# Worked trials: fitting a nanobody to a PIN domain

The target is a PIN domain-containing protein from Pseudomonadota, and the binder is a nanobody of 116 residues. Residues are numbered sequentially along each chain, not by an antibody scheme.

Target sequence: MKFNPSHAVVDADVARASGGSDHPISKSSREVLLGIKNCNIEVVFCPILLSEWKKHKSLFATQWLSSMVAKKKFRVIPSNAITTHEIEKAGLSEVDKGVALKDAHVVDIALSTGNFIASNDKTARSVFSNIANVSPLLQDLIWIVPSEDSEKLIAVFSEGGYTPKSWLIRAA

Starting binder sequence: QVQLVESGGGLVQPGGRLRLSCAASGFTDSINYVQWYRQSPGTERELVAAILDFADIIDYGDSVKGRFTISRDNAKTTVYLEMNSLKPEDTATYYCSATGKYNTYWGRGTQVTVSS

The starting design sits on a patch built from target helices, a strand and nearby loops. In its first loop, CDR1, the binder's Ser30 and Asn32 hydrogen-bond to the target's Lys54, and Tyr33 packs on the target's Leu50, Phe74 and Val76. In CDR2, Leu52, Phe54 and Ile57 cover an apolar area around the target's Leu50, Leu65 and Val69, while Asp53 and Asp59 form salt bridges with the target's Lys54 and Lys72. In CDR3, Thr99 packs on the target's Pro47, and Lys101 and Tyr102 meet its Ile48.

Every structure and every change in binding below is a computer model's prediction; none was observed in an experiment. Each trial is made on the working design, the best found so far, and is compared with it.

## Trial 1: L52I/D59N/T104E

Problem: L52I and D59N lie in CDR2, and T104E in CDR3. Describe how the L52I/D59N/T104E variant binds the target compared with the working design.

Solution: It is predicted to bind more tightly, so all three edits are carried forward. Ile52 keeps the target's Leu50 and Phe74 and exchanges Leu65 for Val69. Asn59 still packs on Val69 but gives up the salt bridge with Lys72. Glu104 now packs on the target's Pro78, which Thr104 hardly reached. Nearby, the binder's Asn32 turns from the target's Lys54 to Pro47, bonding to its backbone. The better packing at 104 may help, but the three edits cannot be separated.

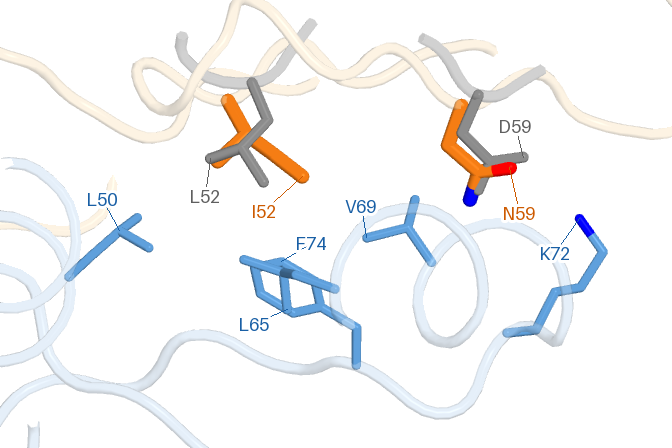
Close-up of L52I and D59N beside target residues Leu50, Leu65, Val69, Lys72 and Phe74, with the old side chains gray, the new ones orange and the target's residues blue. In every panel, a dashed line is a polar contact in that particular model; the text counts only contacts that most of the models share.

## Trial 2: I58F/T99L/K101Y

Problem: I58F is in CDR2; T99L and K101Y are in CDR3. Assess whether the I58F/T99L/K101Y variant is likely to gain or lose affinity for the target.

Solution: It is likely to lose affinity, and by a large predicted margin; the working design is kept. Leu99 holds the target's Pro47, Val76 and Ile77 but loses Pro78. Tyr101 retains the packing on Ile48 and the backbone pairing with Ser79 that Lys101 had, and position 58 only grazes Val69 either way. The binder's Asn32 also loses its contacts with Pro47. Leucine is bulkier than threonine and may fit less well at 99, though the edits came together.

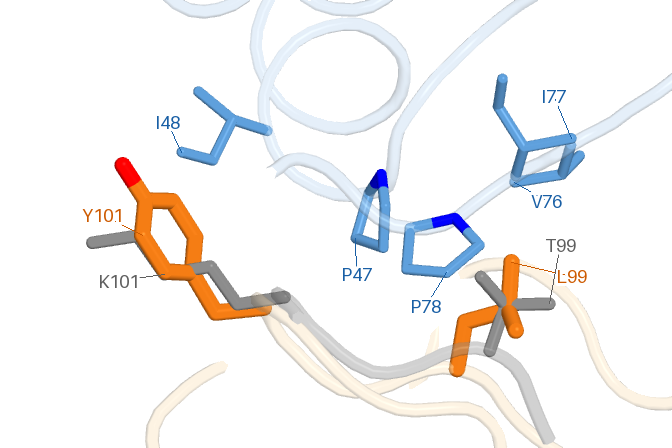
Close-up of T99L and K101Y beside target residues Pro47, Ile48, Val76, Ile77 and Pro78.

## Trial 3: I52M/I57F/G100E

Problem: I52M and I57F fall in CDR2, G100E in CDR3. If we introduced I52M/I57F/G100E, should we expect the binder to improve?

Solution: No, a steep decline is predicted, and the edits are set aside. The model does not settle on a trustworthy placement, so there are no new contacts to read. At stake are Ile52's packing on the target's Leu50, Val69 and Phe74, and Ile57's on Leu65, Ser66 and Val69. Gly100 lies at the edge of Pro47 and Pro78, where glutamate would bring a charge close to apolar side chains; that may contribute.

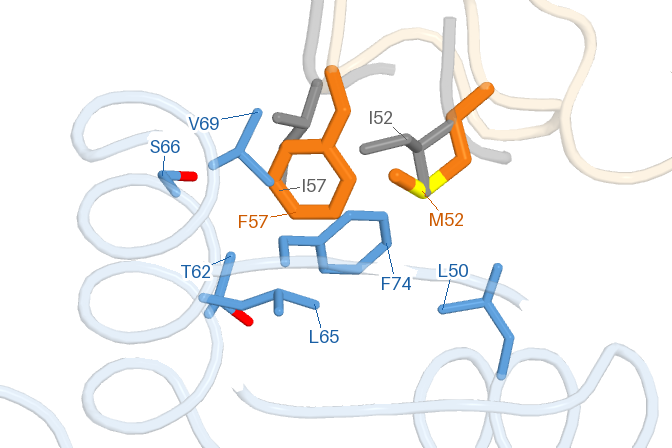
Close-up of I57F and I52M beside target residues Leu50, Thr62, Leu65, Ser66, Val69 and Phe74.

## Trial 4: I52E/I57V/Y102I

Problem: The edits are I52E and I57V in CDR2 and Y102I in CDR3. I'm tempted to drop I52E/I57V/Y102I from the panel. Would that mean missing a better binder?

Solution: No, drop it; predicted binding falls sharply, and the working design is unchanged. Again the variant has no reliable modelled position. Ile52 had been packing on the target's Leu50, Val69 and Phe74, Ile57 on Leu65, Ser66 and Val69, and Tyr102 on Ser79 and Asn80. I52E would set a negative charge among apolar side chains, a likely but unisolated cost.

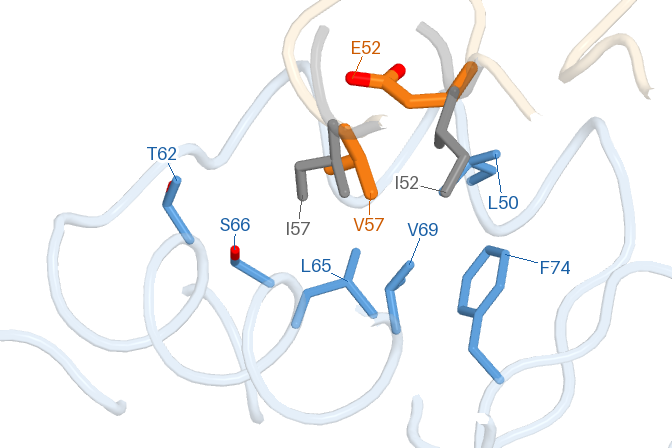
Close-up of I52E and I57V, the variant laid onto the earlier design's pose, beside target residues Leu50, Thr62, Leu65, Ser66, Val69 and Phe74.

## Trial 5: Y33F/D53W/F54Y

Problem: Y33F is in CDR1, and D53W and F54Y are neighbors in CDR2. Predict the direction in which Y33F/D53W/F54Y shifts affinity for the target.

Solution: Downward; affinity likely drops a long way, and none of the edits is kept. The modelled complex is too uncertain to show what replaces the old contacts. Those were Tyr33 on the target's Phe74 and Val76, Asp53 in a salt bridge with Lys54, and Phe54 against Trp53, Lys54, Thr62 and Leu65. Tryptophan is neutral and cannot answer the charge of Lys54, which may be part of the loss.

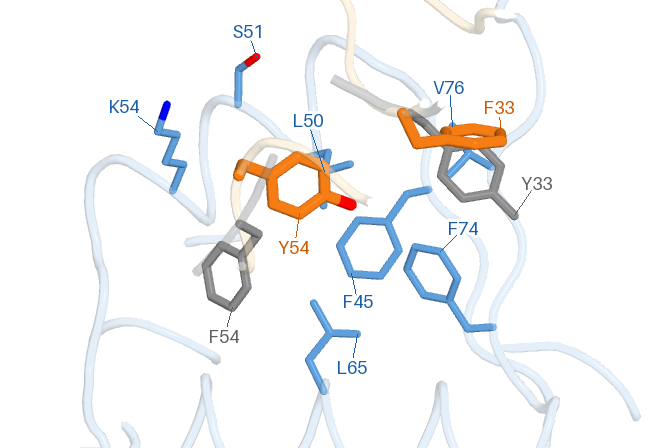
Close-up of F54Y and Y33F, the variant laid onto the earlier design's pose, beside target residues including Leu50, Lys54, Leu65, Phe74 and Val76.

## Trial 6: F54Y/Y102I/E104M

Problem: F54Y is in CDR2; Y102I and E104M are in CDR3. Statement: F54Y/Y102I/E104M would impair recognition of the target. True?

Solution: True, the model expects recognition to be badly impaired, so the working design stands. No dependable pose emerges. The edits replace Phe54, which packs on the target's Trp53, Lys54, Thr62 and Leu65; Tyr102, which lies on Ser79 and Asn80; and Glu104, which rests on Pro78. Isoleucine lacks the aromatic ring and hydroxyl of Tyr102, a possible reason, but the trial does not single it out.

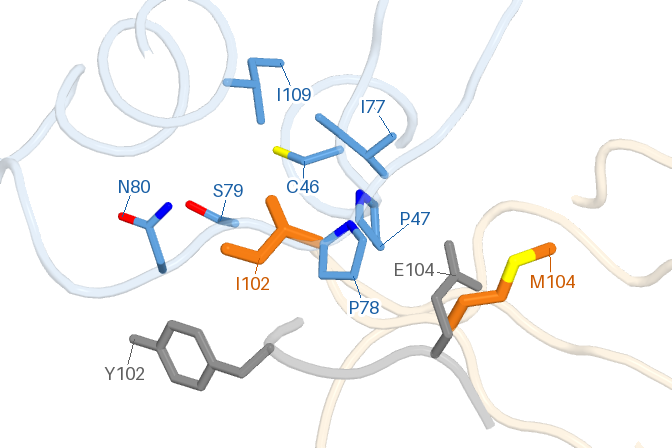
Close-up of Y102I and E104M, the variant laid onto the earlier design's pose, beside target residues including Pro47, Pro78, Ser79 and Asn80.

## Trial 7: D53W/N59I/T99D

Problem: D53W and N59I are in CDR2, T99D in CDR3. Describe how the D53W/N59I/T99D variant binds the target compared with the working design.

Solution: It is predicted to bind far more weakly, and it is not adopted. The model cannot place it with confidence. Before the edits, Asp53 pairs with the target's Lys54, Asn59 packs on Val69, and Thr99 touches Pro47, Val76, Ile77 and Pro78. T99D would put a negative charge into that last, mostly apolar setting, which plausibly hurts, alongside the lost charge at 53.

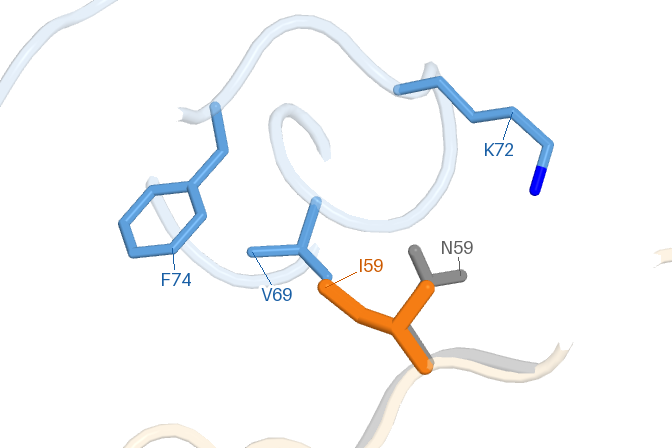
Close-up of N59I, the variant laid onto the earlier design's pose, beside target residues Val69, Lys72 and Phe74.

## Trial 8: F54Y/K101S/E104D

Problem: F54Y is in CDR2; K101S and E104D are in CDR3. Assess whether the F54Y/K101S/E104D variant is likely to gain or lose affinity for the target.

Solution: It is likely to lose a great deal of affinity, by prediction, and the edits are not carried forward. Here the binder settles in a different pose. Tyr54 packs on the target's Leu50 and Val76 instead of Trp53, Lys54, Thr62 and Leu65. Ser101 bonds to the backbone of Val76 and packs on Ile77, leaving Ile48 and Ser79. Asp104 swaps Pro78 for Lys72 and a salt bridge with Arg75. The new contacts look reasonable singly, so they do not by themselves explain the size of the drop.

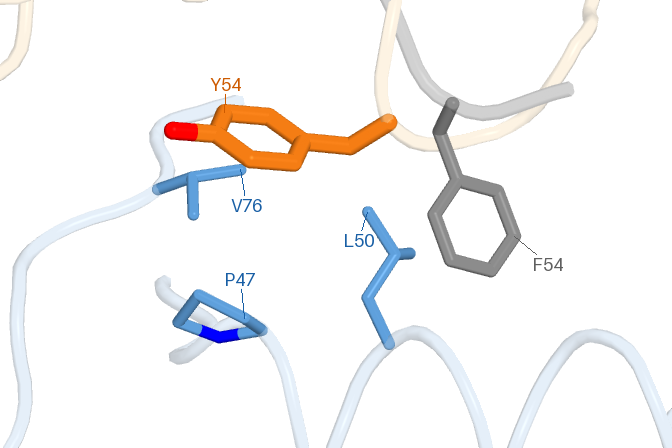
Close-up of F54Y, the old binder laid onto the new pose, beside target residues Pro47, Leu50 and Val76.

## Trial 9: I52W/A55L/E104L

Problem: I52W and A55L sit in CDR2, E104L in CDR3. If we introduced I52W/A55L/E104L, should we expect the binder to improve?

Solution: No, expect a large decline in predicted binding; the working design is retained. The variant's placement is unresolved. Ile52 had packed on the target's Leu50, Val69 and Phe74, Glu104 on Pro78, while Ala55 only skimmed Lys57 and Thr62. Tryptophan is much larger than isoleucine and may not fit the space at 52, though A55L adds bulk as well.

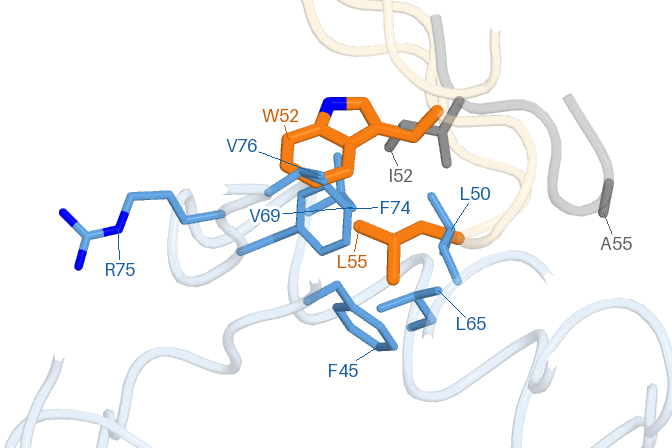
Close-up of I52W and A55L, the variant laid onto the earlier design's pose, beside target residues including Leu50, Leu65, Val69 and Phe74.

## Trial 10: F54I/N59D/K101R

Problem: F54I and N59D are in CDR2, K101R in CDR3. I'm tempted to drop F54I/N59D/K101R from the panel. Would that mean missing a better binder?

Solution: Yes, keep it; it is predicted to bind better, and all three edits join the working design. Ile54 packs on the target's Leu50, Lys54, Lys57 and Leu65, letting go of Trp53 and Thr62. Asp59 stays on Val69 and regains the salt bridge with Lys72. Arg101 keeps Ile48 and the backbone pairing with Ser79, and its backbone makes a further hydrogen bond there. Ile52 loses Leu50. The restored opposite charge at 59 is a plausible help, but not an isolated one.

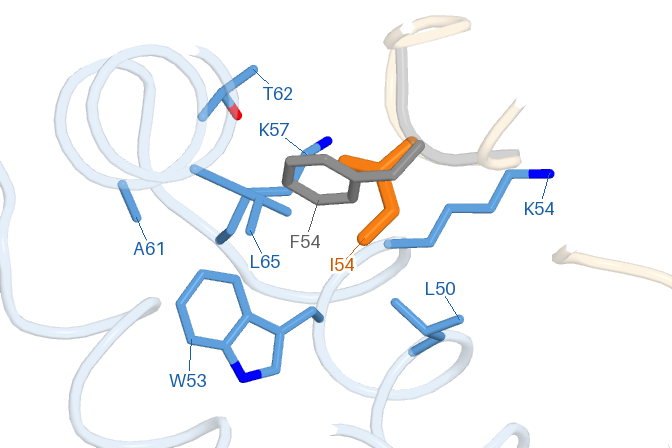
Close-up of F54I beside target residues including Leu50, Trp53, Lys54, Lys57 and Leu65.

## Trial 11: I31P/T99V/N103R

Problem: I31P is in CDR1; T99V and N103R are in CDR3. Predict the direction in which I31P/T99V/N103R shifts affinity for the target.

Solution: Upward; affinity likely rises, and the working design takes on all three edits. Yet the listed contacts hardly move. Val99 packs on the target's Pro47, Val76, Ile77 and Pro78 just as Thr99 did, position 103 still only brushes Pro78, and position 31 has no lasting target contact before or after. Valine is less polar than threonine, which may suit these neighbors, but the contacts do not account for the gain.

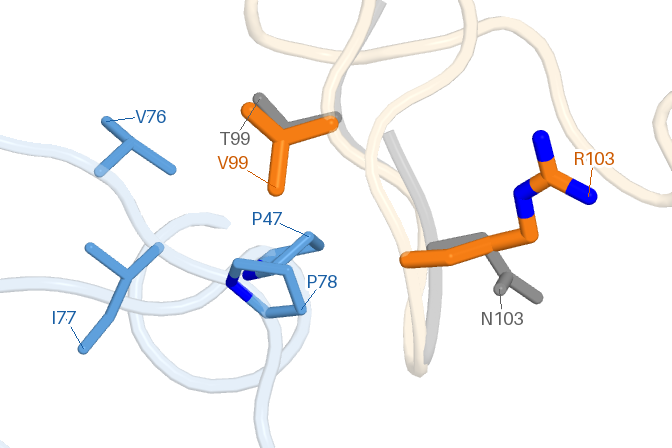
Close-up of T99V and N103R beside target residues Pro47, Val76, Ile77 and Pro78.

## Trial 12: I52L/G100S/R101I

Problem: I52L is in CDR2; G100S and R101I are in CDR3. Statement: I52L/G100S/R101I would impair recognition of the target. True?

Solution: True, recognition is predicted to be impaired, plainly though not drastically, and the edits are left out. Leu52 gains the target's Leu50 and Leu65, keeps Phe74 and loses Val69. Ile101 still packs on Ile48, but both backbone hydrogen bonds with Ser79 disappear. Ser100 stays at the margin of Pro47 and Pro78. Elsewhere, Asn32 loses Pro47 and Tyr102 loses Asn80. The missing bonds to Ser79 are a likely part of the cost.

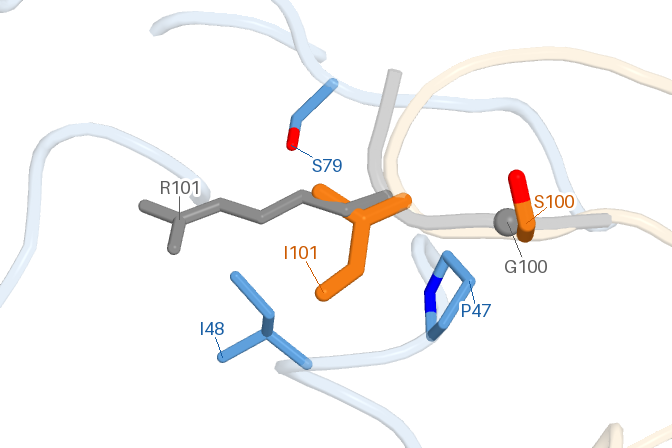
Close-up of R101I and G100S beside target residues Pro47, Ile48 and Ser79.

## Trial 13: D53S/A55L/V99G

Problem: D53S and A55L are in CDR2, V99G in CDR3. Describe how the D53S/A55L/V99G variant binds the target compared with the working design.

Solution: It is predicted to bind much more weakly, and the working design does not change. The new interface cannot be read with any certainty. Asp53 had its salt bridge with the target's Lys54, and Val99 its packing on Pro47, Val76, Ile77 and Pro78; Ala55 merely grazed Thr62. Serine carries no charge and glycine has no side chain to pack, so either change could contribute.

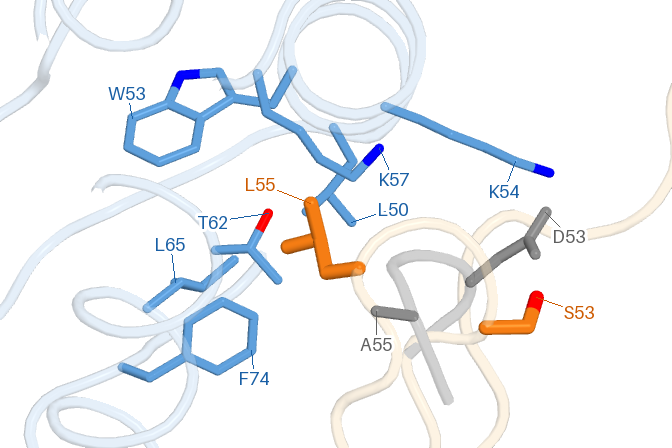
Close-up of A55L and D53S, the variant laid onto the earlier design's pose, beside target residues including Leu50, Lys54, Thr62 and Leu65.

## Trial 14: N32S/D53Q/G100Y

Problem: The edits are N32S in CDR1, D53Q in CDR2 and G100Y in CDR3. Assess whether the N32S/D53Q/G100Y variant is likely to gain or lose affinity for the target.

Solution: It is likely to lose affinity heavily, according to the model, and it goes no further. Its pose is not reliable enough to list new contacts. Asn32 had bonded to the backbone of the target's Pro47 and to Ser51 while packing on Pro47 and Leu50, and Asp53 had paired with Lys54. Glutamine is polar but uncharged, so it cannot replace that salt bridge; the bulk of Tyr100 may matter too.

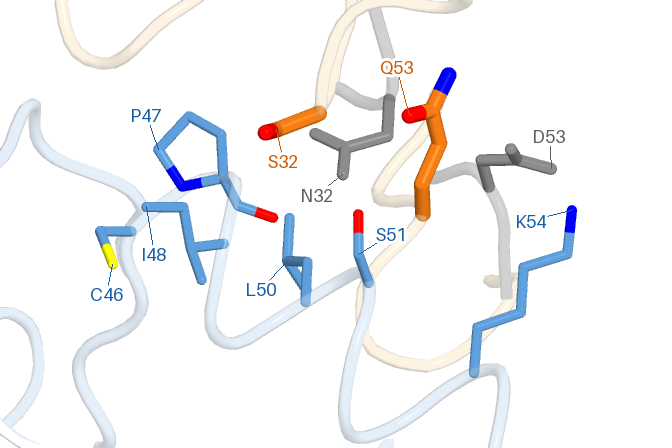
Close-up of N32S and D53Q, the variant laid onto the earlier design's pose, beside target residues including Pro47, Leu50, Ser51 and Lys54.

## Trial 15: N32L/I58T/E104T

Problem: N32L is in CDR1, I58T in CDR2 and E104T in CDR3. If we introduced N32L/I58T/E104T, should we expect the binder to improve?

Solution: No, expect no meaningful change in predicted binding; the working design remains as it was. Leu32 gives up the hydrogen bonds to the target's Pro47 and Ser51 but packs on Leu50 and Ser51. Thr58 grazes Val69 as Ile58 did, and Thr104 scarcely reaches Pro78. Ile52 trades Val69 for Leu50, and Asp59 adds packing on Lys72. Apolar packing by Leu32 may offset its lost bonds, though the edits are not separated.

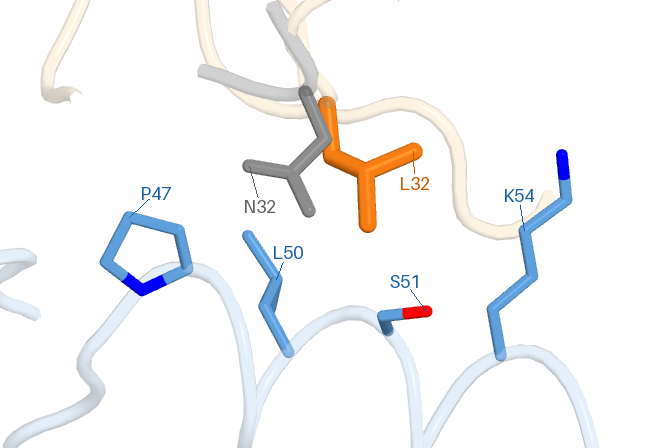
Close-up of N32L beside target residues Pro47, Leu50, Ser51 and Lys54.

## Trial 16: I57R/V99L/R103Q

Problem: I57R is in CDR2; V99L and R103Q are in CDR3. I'm tempted to drop I57R/V99L/R103Q from the panel. Would that mean missing a better binder?

Solution: No, drop it; binding is predicted to decline severely, and the working design holds. Arg57 keeps the target's Ser66 and Val69 and adds Ala70, but loses Leu65, which Ala55 picks up. Leu99 loses Pro78, and position 103 still just brushes it. Packing also goes from Asn32 on Pro47, Asp53 on Lys54 and Asp59 on Val69. A charged arginine is a poor match for the apolar surface Ile57 covered, a probable factor.

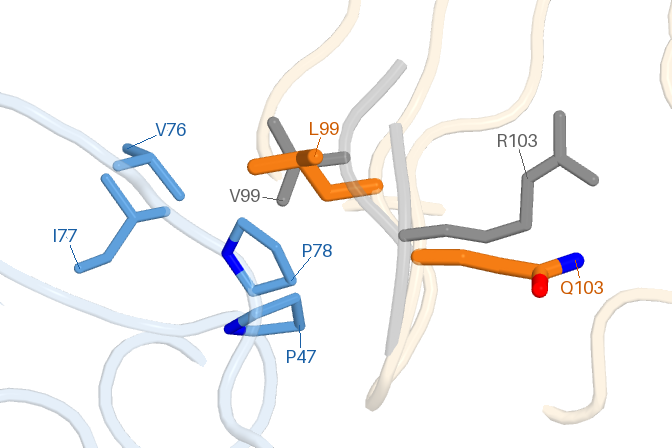
Close-up of V99L and R103Q beside target residues Pro47, Val76, Ile77 and Pro78.

## Trial 17: N32S/I58L/G100A

Problem: N32S is in CDR1, I58L in CDR2 and G100A in CDR3. Predict the direction in which N32S/I58L/G100A shifts affinity for the target.

Solution: Downward; affinity likely drops by a wide margin, and the edits are not kept. Ser32 loses both hydrogen bonds and the packing on the target's Pro47, leaving only a faint touch on Leu50. Leu58 loses its slight contact with Val69, Ala100 stays marginal, and Asp53 no longer packs on Lys54. Serine is smaller than asparagine and fills less of the space at 32, which may explain part of the fall.

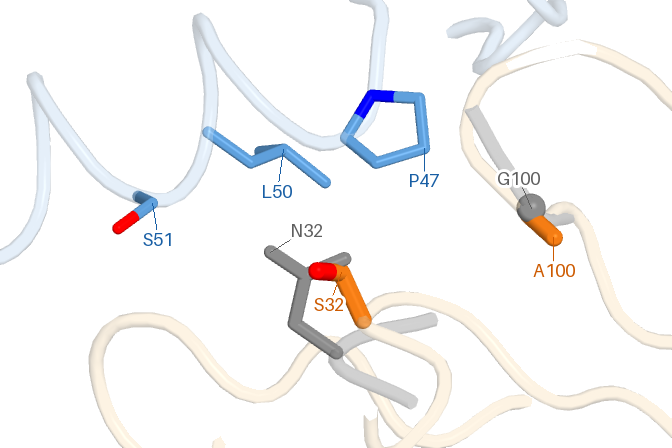
Close-up of N32S and G100A beside target residues Pro47, Leu50 and Ser51.

## Trial 18: D59L/G100P/Y102L

Problem: D59L is in CDR2; G100P and Y102L are in CDR3. Statement: D59L/G100P/Y102L would impair recognition of the target. True?

Solution: True, the prediction is of severely impaired recognition, and the working design is left alone. No convincing pose is found. Asp59 had packed on the target's Val69 and held a salt bridge with Lys72, Tyr102 had packed on Asn80, and Gly100 had lain just beside Pro47 and Pro78. Leucine is apolar and cannot pair with Lys72, a reasonable partial explanation.

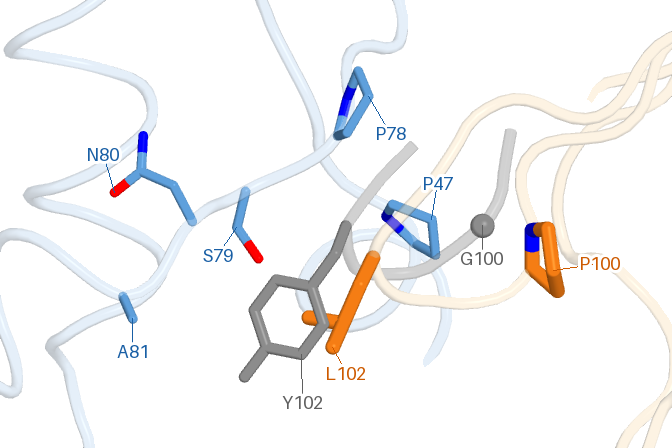
Close-up of Y102L and G100P, the variant laid onto the earlier design's pose, beside target residues including Pro47, Pro78, Ser79 and Asn80.

## The best design and what this target wants

The best design is the one reached in trial 11, predicted to bind far better than the start. It differs by I31P, L52I, F54I, T99V, K101R, N103R and T104E; position 59 is aspartate again.

Final binder sequence: QVQLVESGGGLVQPGGRLRLSCAASGFTDSPNYVQWYRQSPGTERELVAAIIDIADIIDYGDSVKGRFTISRDNAKTTVYLEMNSLKPEDTATYYCSAVGRYREYWGRGTQVTVSS

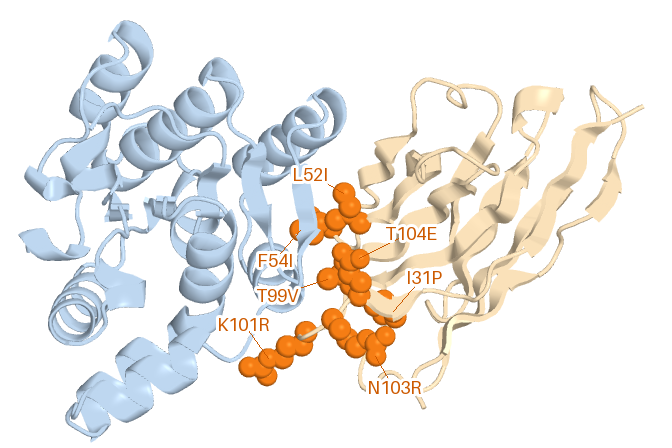
The whole final complex, with the target pale blue, the binder pale orange and the side chains that differ from the start shown as orange spheres.

The predictions favor an apolar center flanked by negative charge. At 52 and 57, isoleucine serves best among the side chains tried, covering the target's Leu65, Ser66, Val69 and Phe74; charged or much larger replacements there all came in losing combinations. At 54, isoleucine came in with a gain, while tyrosine appeared only in losing sets.

Aspartate at 53 faces the target's Lys54, and every variant that removed its charge fell far behind. Aspartate at 59 answers Lys72; asparagine was tolerated in a winning set, but isoleucine and leucine were not.

In CDR3, position 99 favors a compact side chain such as valine against the target's Pro47, Val76, Ile77 and Pro78, with leucine, aspartate and glycine best avoided. Position 101 should preserve the backbone bonds to Ser79, as arginine does. Tyrosine at 102 and glycine at 100 are safest left alone, since every set that changed them lost. Glutamate at 104 looks useful but not essential, because threonine appeared in a variant that held level.

At 32, asparagine or perhaps leucine can fill the space near Leu50, whereas serine seems too small. One loose end is the binder's framework Lys76, which lies near the target's Lys54 with the same charge. Since nearly all these edits were tested in groups, each lesson is a lead to test singly, not a settled rule.